# A minibinder against ribosomal protein uS7, mutation by mutation

Target, small ribosomal subunit protein uS7 from Roseiflexus castenholzii: MPRRGTIERRIPPPDPRYNSVLVQQFINKVMQRGKKSIAEKIVYQAFDLAAERLKKPAMEIFETAIRNAGPVIEVKPRRVGGATYQVPVEVKSDRRQSLAMRWLLMSARARSGKPMYERLAAELIDAYNNTGATIKRKEDVQRMAEANRAFSHYGRF

Starting minibinder, 75 residues: GIEDMTPRELVAEQRRLLRAARASDSREEVRELIMGLLNAAAELLERSDDQDLRPQSVEIYEDWRDFLRERYGGQ

In silico complex, binder last:
Amino acid sequence: MPRRGTIERRIPPPDPRYNSVLVQQFINKVMQRGKKSIAEKIVYQAFDLAAERLKKPAMEIFETAIRNAGPVIEVKPRRVGGATYQVPVEVKSDRRQSLAMRWLLMSARARSGKPMYERLAAELIDAYNNTGATIKRKEDVQRMAEANRAFSHYGRF
Amino acid sequence: GIEDMTPRELVAEQRRLLRAARASDSREEVRELIMGLLNAAAELLERSDDQDLRPQSVEIYEDWRDFLRERYGGQ
Repeated sequence: MPRRGTIERRIPPPDPRYNSVLVQQFINKVMQRGKKSIAEKIVYQAFDLAAERLKKPAMEIFETAIRNAGPVIEVKPRRVGGATYQVPVEVKSDRRQSLAMRWLLMSARARSGKPMYERLAAELIDAYNNTGATIKRKEDVQRMAEANRAFSHYGRF
Repeated sequence: GIEDMTPRELVAEQRRLLRAARASDSREEVRELIMGLLNAAAELLERSDDQDLRPQSVEIYEDWRDFLRERYGGQ
């Protein structure tokens, strides 16, 4: 149990089907208005569908999609003398996973014409194959960070 | 500020700032204009909902990178 005043990352219990903290963290991000059983159904149905379509274990698909979708570098705003500029910073492992999950869900929700579990499965399949809207977001974030390195080089005398 | 701009306004702002930078003879002014451009691009990327506008922002920052390299890169 974390103590008041201690900064520790909260780690949920693992999910009941795969016994995975990572899957439980994903379920928690899918959850709306505390409806955990609905979120579990969506995630597990999406995993089942993705595994069926790719002919691969669901956990391999999910873990690879998260690995592919997580940026290793991003920009962070810094205020210096009243001006704001973008600083490239390394993305730590836990933030990489959190961003990947957020972008997977955001991209899946932006799809249309199908139930959520199908949209999520399609996005997981795309991210597993290193394509789709989630991967494009990851690439754009990293490209921005790399471009800011060039600005630091050429814009500083 | 840029927080109140629409995604289309953010793309337009990036283009405006690049044009102003190309027209300036002041290295300090160019630096400040490109800083503003990068901040507008980062704001657009944060909003990510407009998939038609993100590729335009990618083109713009490739253009300013090349511009800075050509003008200040020792070439």

The site centres on a helical stretch near the target's C terminus, running from charged R137, D140 and R143 through nonpolar M144 and A147 to aromatic F151 and Y154. Beside it lie a strand carrying T84, Y85 and Q86, and a tail ending in F157. The binder faces this surface with its second and third helices.

All structures and binding outcomes here are computed predictions, and none comes from an experiment. Each mutant is compared with the parent, meaning the best design so far. Mutations are always in the binder, and residues numbered above 75 always belong to the target.

## Around target M144 and the tail

Problem: What does A41->G do in the binder's second helix?

Solution: Predicted affinity stays about the same, so the starting design remains the parent. Alanine rests against target M144, whereas glycine hardly reaches it. Binder L45 also loses contact with D140, and the E46 backbone loses its hydrogen bond to R137, at no evident net cost.

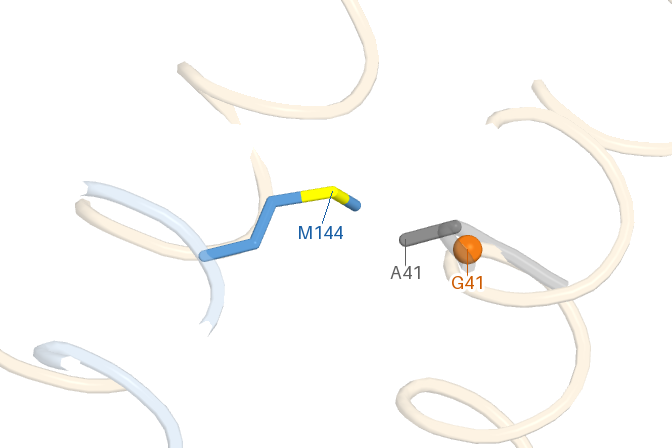
A41->G beside target M144, with the old side chain in gray, the new one in orange and the target's residues in blue. Dashes in these pictures mark polar contacts in a single prediction; only those that persist from model to model count as bonds in the text.

Problem: How does Y61->A, in the third helix, affect binding?

Solution: It is predicted to boost binding, and this mutant becomes the parent. Tyrosine lies against target M144 and A147 and hydrogen-bonds to the M144 backbone. Alanine keeps only the nonpolar contact with M144. Elsewhere, binder D49 meets M106 and the bond from E46 to R137 disappears. The ring may be too bulky for the helices to settle comfortably together, despite its hydrogen bond.

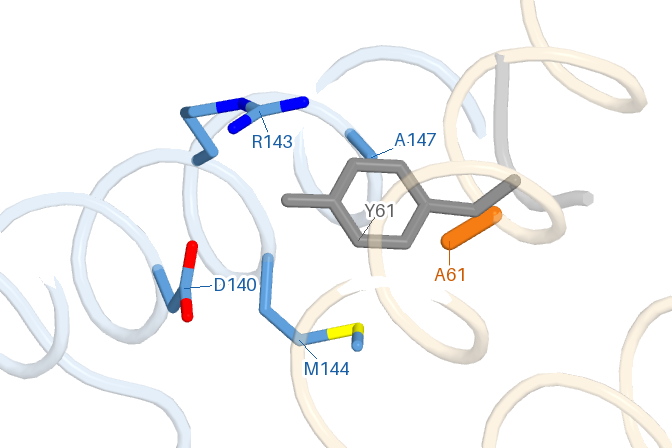
Y61->A with target D140, R143, M144 and A147.

Problem: What follows from R31->K, in the second helix?

Solution: Predicted binding is essentially unchanged, and the parent stays. Arginine touches target F151, G155 and F157. Lysine gives up F151 but keeps the others and hydrogen-bonds to the G155 backbone, so either long, positive side chain seems to suit the tail.

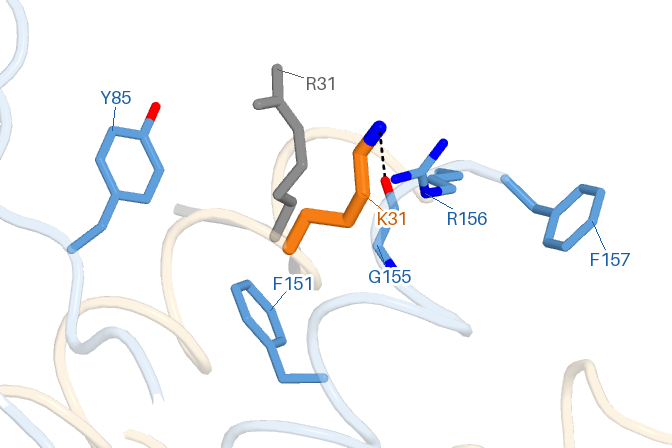
R31->K among target Y85, F151, G155, R156 and F157.

Problem: How does A41->V fare opposite target M144?

Solution: Predicted affinity decreases, and alanine is retained. Valine still meets M144, and new contacts form with F151 and F157, but binder R31 leaves F151 and N39 loses its packing against T84 and its hydrogen bond to Q86. A branched side chain here may nudge the helix away from the target's strand.

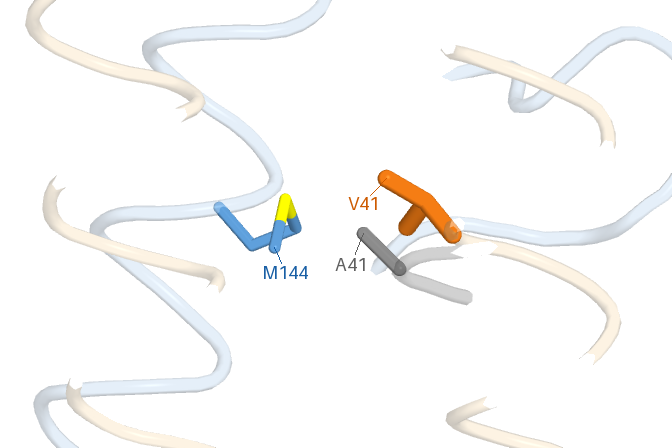
A41->V next to target M144.

## The target's strand and the neighbouring helix face

Problem: What is the joint effect of N39->A/A41->G/R69->K?

Solution: Predicted affinity holds level, and the mutations are not carried forward. Alanine cannot make the hydrogen bonds that N39 forms with the target's T84 backbone and Q86. Glycine largely lets go of M144, and lysine, like arginine, only brushes Y154. The strand hydrogen bonds look dispensable here, although opposing effects could be cancelling.

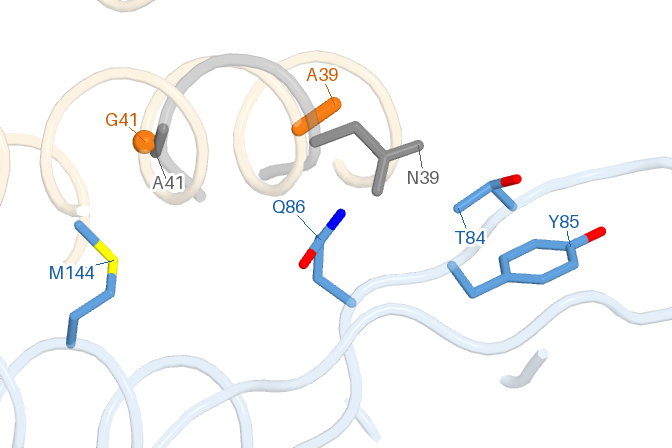
N39->A/A41->G with target T84, Y85, Q86 and M144.

Problem: How does R31->I/N39->Q/R69->L compare with the parent?

Solution: The combination is predicted to diminish binding and is set aside. Isoleucine keeps target F151 and G155 but misses F157. Glutamine holds the hydrogen bond to the T84 backbone while losing the one to Q86, and leucine gains firmer contact with Y154. Binder R27 also comes close to target R156, which may cause repulsion. No single mutation can be blamed.

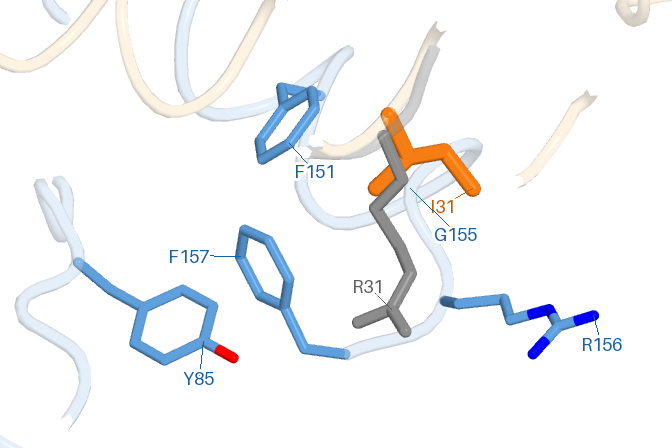
R31->I among target Y85, F151, G155, R156 and F157.

Problem: What happens with L38->F, midway along the second helix?

Solution: Predicted affinity increases, making this mutant the parent. Leucine reaches target N148 and F151, while phenylalanine extends to Q86, M144 and A147 as well. The broad ring plausibly fills the space between the target's strand and helix. Nearby, binder L68 replaces W64 against F151 and R69 settles onto Y154, while D49 leaves M106.

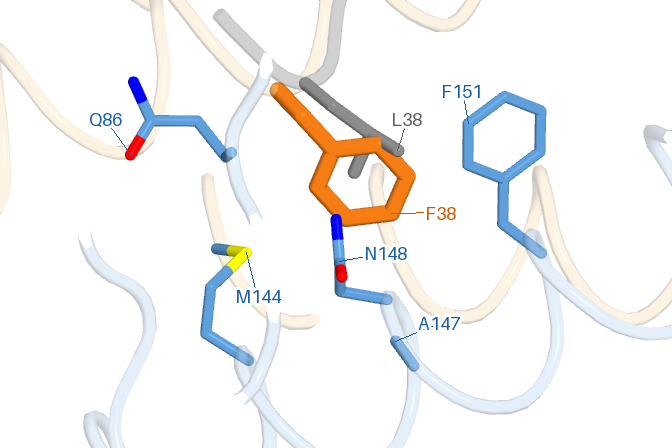
L38->F with target Q86, M144, A147, N148 and F151.

Problem: What does M35->Y do one helical turn away?

Solution: It makes little difference to predicted binding, so methionine stays. Tyrosine preserves the contact with target Y85 and adds F151, and binder Y72 reaches F157. Extra aromatic contact does not necessarily make a better design.

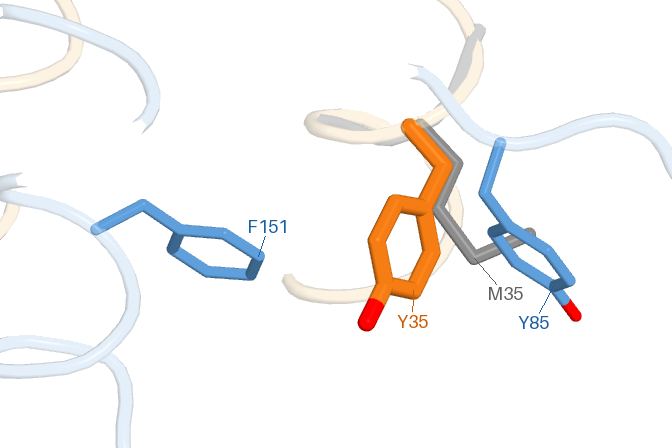
M35->Y beside target Y85 and F151.

Problem: How does N39->Y fare against the strand?

Solution: Predicted affinity decreases, and the parent keeps asparagine. Tyrosine loses the hydrogen bonds to target T84 and Q86 and merely grazes Q86, while binder F38 and L68 both lose F151. Since an earlier mutant tolerates alanine here, bulk that disturbs neighbouring packing is a likelier cause than the missing bonds alone.

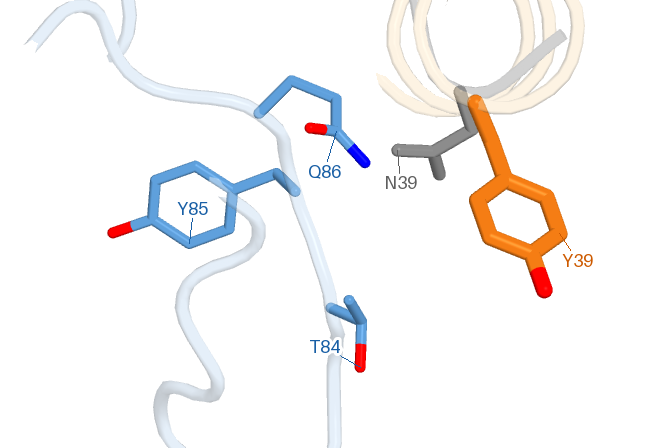
N39->Y with target T84, Y85 and Q86.

## Along the target's helix, from R143 to Y154

Problem: What comes of the charge reversal E59->K?

Solution: Predicted affinity hardly moves, and the parent is unchanged. Glutamate only skims target R143, and lysine finds no lasting partner, although binder W64 regains F151. Charge seems to matter little at this peripheral position.

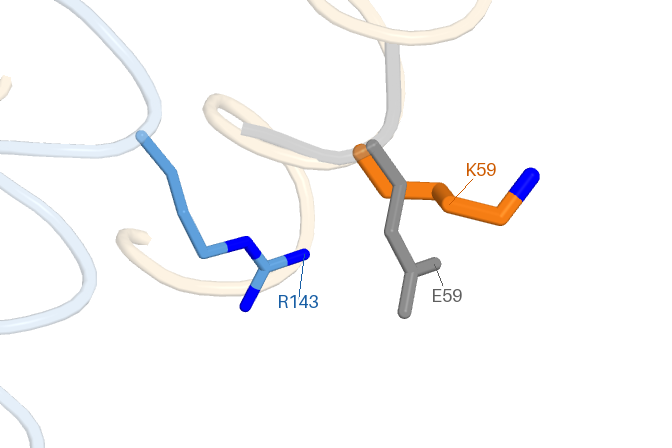
E59->K near target R143.

Problem: How does G73->A, in the binder's closing loop, affect binding?

Solution: The prediction is much the same, so glycine remains. It has only fleeting contact with target Y154, and alanine has no consistent contact, leaving the added methyl group little to act on.

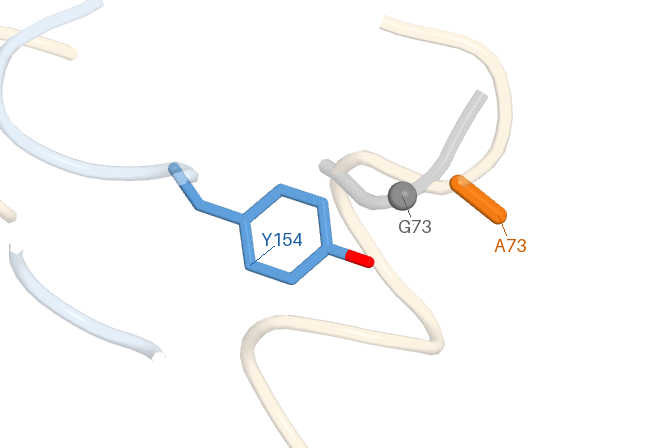
G73->A near target Y154.

Problem: What is the effect of A61->G?

Solution: Predicted affinity decreases sharply, and alanine stays. Its methyl group sits against target M144, whereas glycine loses that contact and scarcely meets A147. Glycine may also loosen the binder's helix. With tyrosine and glycine both ranking below alanine, the position appears to need a small side chain that still fills the gap.

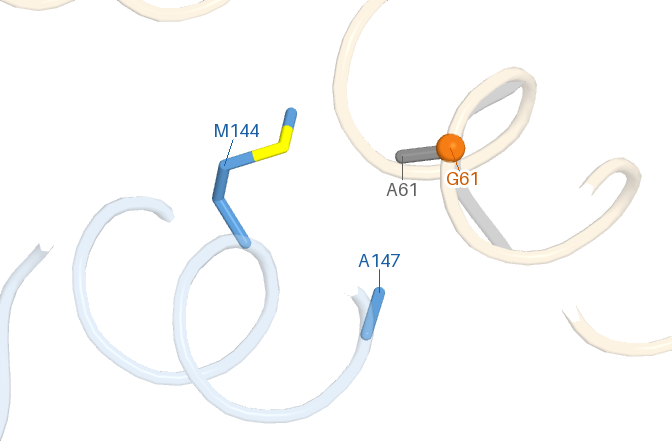
A61->G beside target M144 and A147.

Problem: What does A41->G do in a parent carrying F38 and A61?

Solution: Here it is predicted to boost binding, and the mutant becomes the parent. As before, glycine gives up most of alanine's contact with target M144, and this time binder Y72 gains F157. These contacts do not clearly explain the gain. Perhaps glycine leaves room for F38, which also meets M144. That would fit both its neutral showing alongside L38 and the penalty for the larger valine.

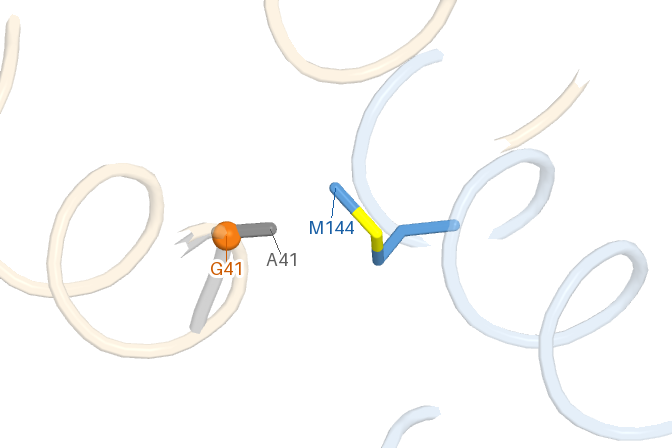
A41->G next to target M144.

## The rim and centre of the site

Problem: How does R31->K behave in this parent?

Solution: Predicted binding is again about level, and arginine is kept. Both side chains lie against target F157 and carry the same charge, so the tail sees little difference.

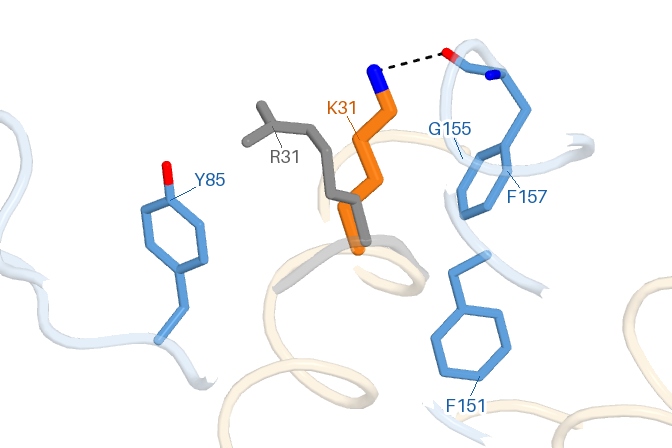
R31->K with target Y85, F151, G155 and F157.

Problem: What results from R31->K/P55->G/W64->A?

Solution: Predicted affinity increases, and all three mutations pass into the parent. Lysine keeps the contact with target F157. Proline brushes D140, glycine brushes both K136 and D140, and neither residue at position 64 has a stable target contact. Elsewhere, binder Q51 gains K136 and R65 gains A147, while R54 loses its packing against D140.

Because R31->K alone is neutral, the gain probably involves the other mutations. Removing a rigid proline or a bulky tryptophan could let the third helix reseat, but neither change is tested alone.

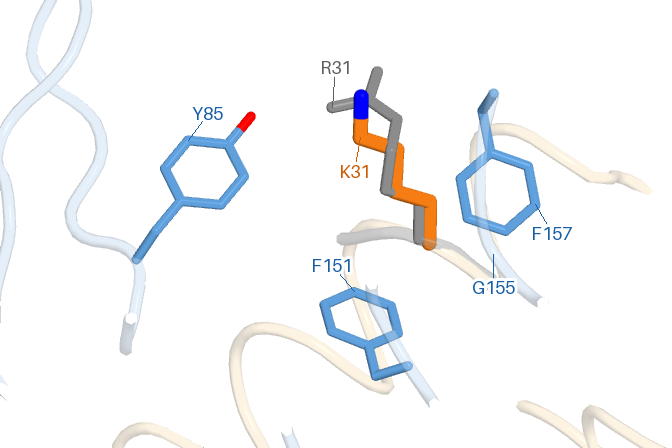
R31->K among target Y85, F151, G155 and F157.

Problem: How does Q14->Y/N39->Q/G73->F fare?

Solution: It is predicted to diminish binding greatly and is dropped. Position 14, in the first helix, stays at the fringe of target M144. Phenylalanine gains Y154 and F157, and other contacts form with the tail, but Q39 loses the hydrogen bonds to T84 and Q86. Binder F38 also leaves M144, and the salt bridges from D49 to R137 and from R54 to D140 break. Gains at the tail apparently cannot offset these losses, though each mutation's share is unknown.

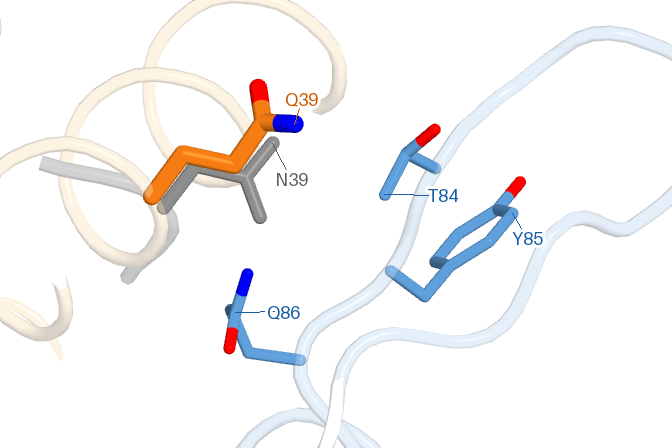
N39->Q with target T84, Y85 and Q86.

Problem: What happens with F38->L/L45->M/V58->D?

Solution: Predicted affinity decreases steeply, and the parent stands. The mutant cannot be placed reliably on the target, so its contacts are unknown. In the parent, F38 spans the target's strand and helix, L45 covers V141 and M144, and V58 lies against D140 and R143. Losing the ring, making position 45 more flexible and putting a negative charge beside D140 could each contribute.

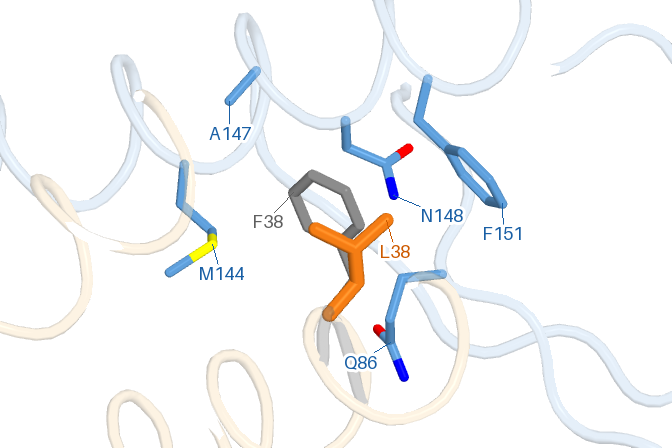
F38->L laid onto the parent's pose, with target Q86, M144, A147, N148 and F151.

Problem: What does L68->W do in the third helix?

Solution: Predicted affinity shows no real change, so leucine is retained. Tryptophan keeps leucine's contact with target F151 and extends to Y154 and G155. Binder L45 gains D140, while E62 loses its packing against R143. This edge seems to have room for a large ring without rewarding it.

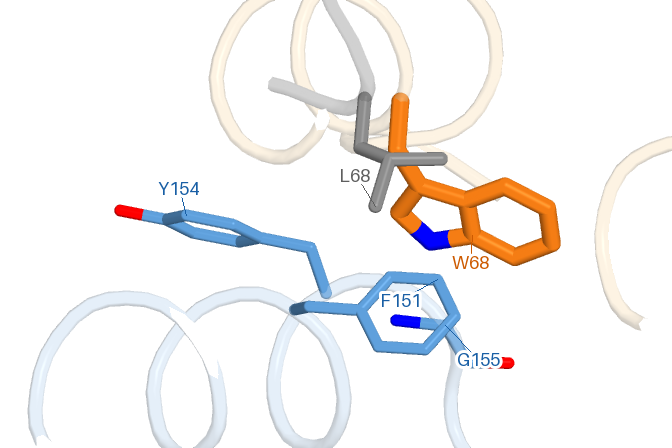
L68->W beside target F151, Y154 and G155.

## The whole interface

The best design carries R31->K/L38->F/A41->G/P55->G/Y61->A/W64->A. Its predicted binding is far stronger than that of the starting design, and its interface is modelled with confidence.

Final sequence: GIEDMTPRELVAEQRRLLRAARASDSREEVKELIMGLFNAGAELLERSDDQDLRGQSVEIAEDARDFLRERYGGQ

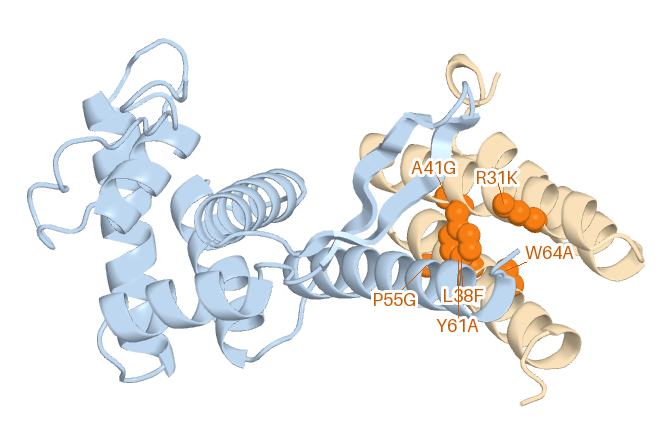
The final complex, with the target in pale blue, the binder in pale orange and the side chains that differ from the start as orange spheres.

The predictions favor a closely fitted nonpolar centre over target M144, A147 and F151. Binder position 38 does better with phenylalanine than leucine, while the positions near it call for small residues: alanine at 61 and, once F38 and A61 are present, glycine at 41. Binder I34, M35, L45 and L68 extend this nonpolar surface, and a compact asparagine at 39 hydrogen-bonds to the target's strand.

At the charged end, the favored design pairs binder D49 with target R137, R54 with D140 and E62 with R143. G55 and A64 are favored only as part of a combination. The single substitutions tried at 31, 35, 59, 68 and 73 make little predicted difference.

The predictions argue against valine at 41, either tyrosine or glycine at 61, and side chains larger than asparagine at 39, although glutamine is seen there only with other mutations. They also disfavor F38->L/L45->M/V58->D as a set. Overall, they favor matching each central side chain to the available space over adding contacts at the rim.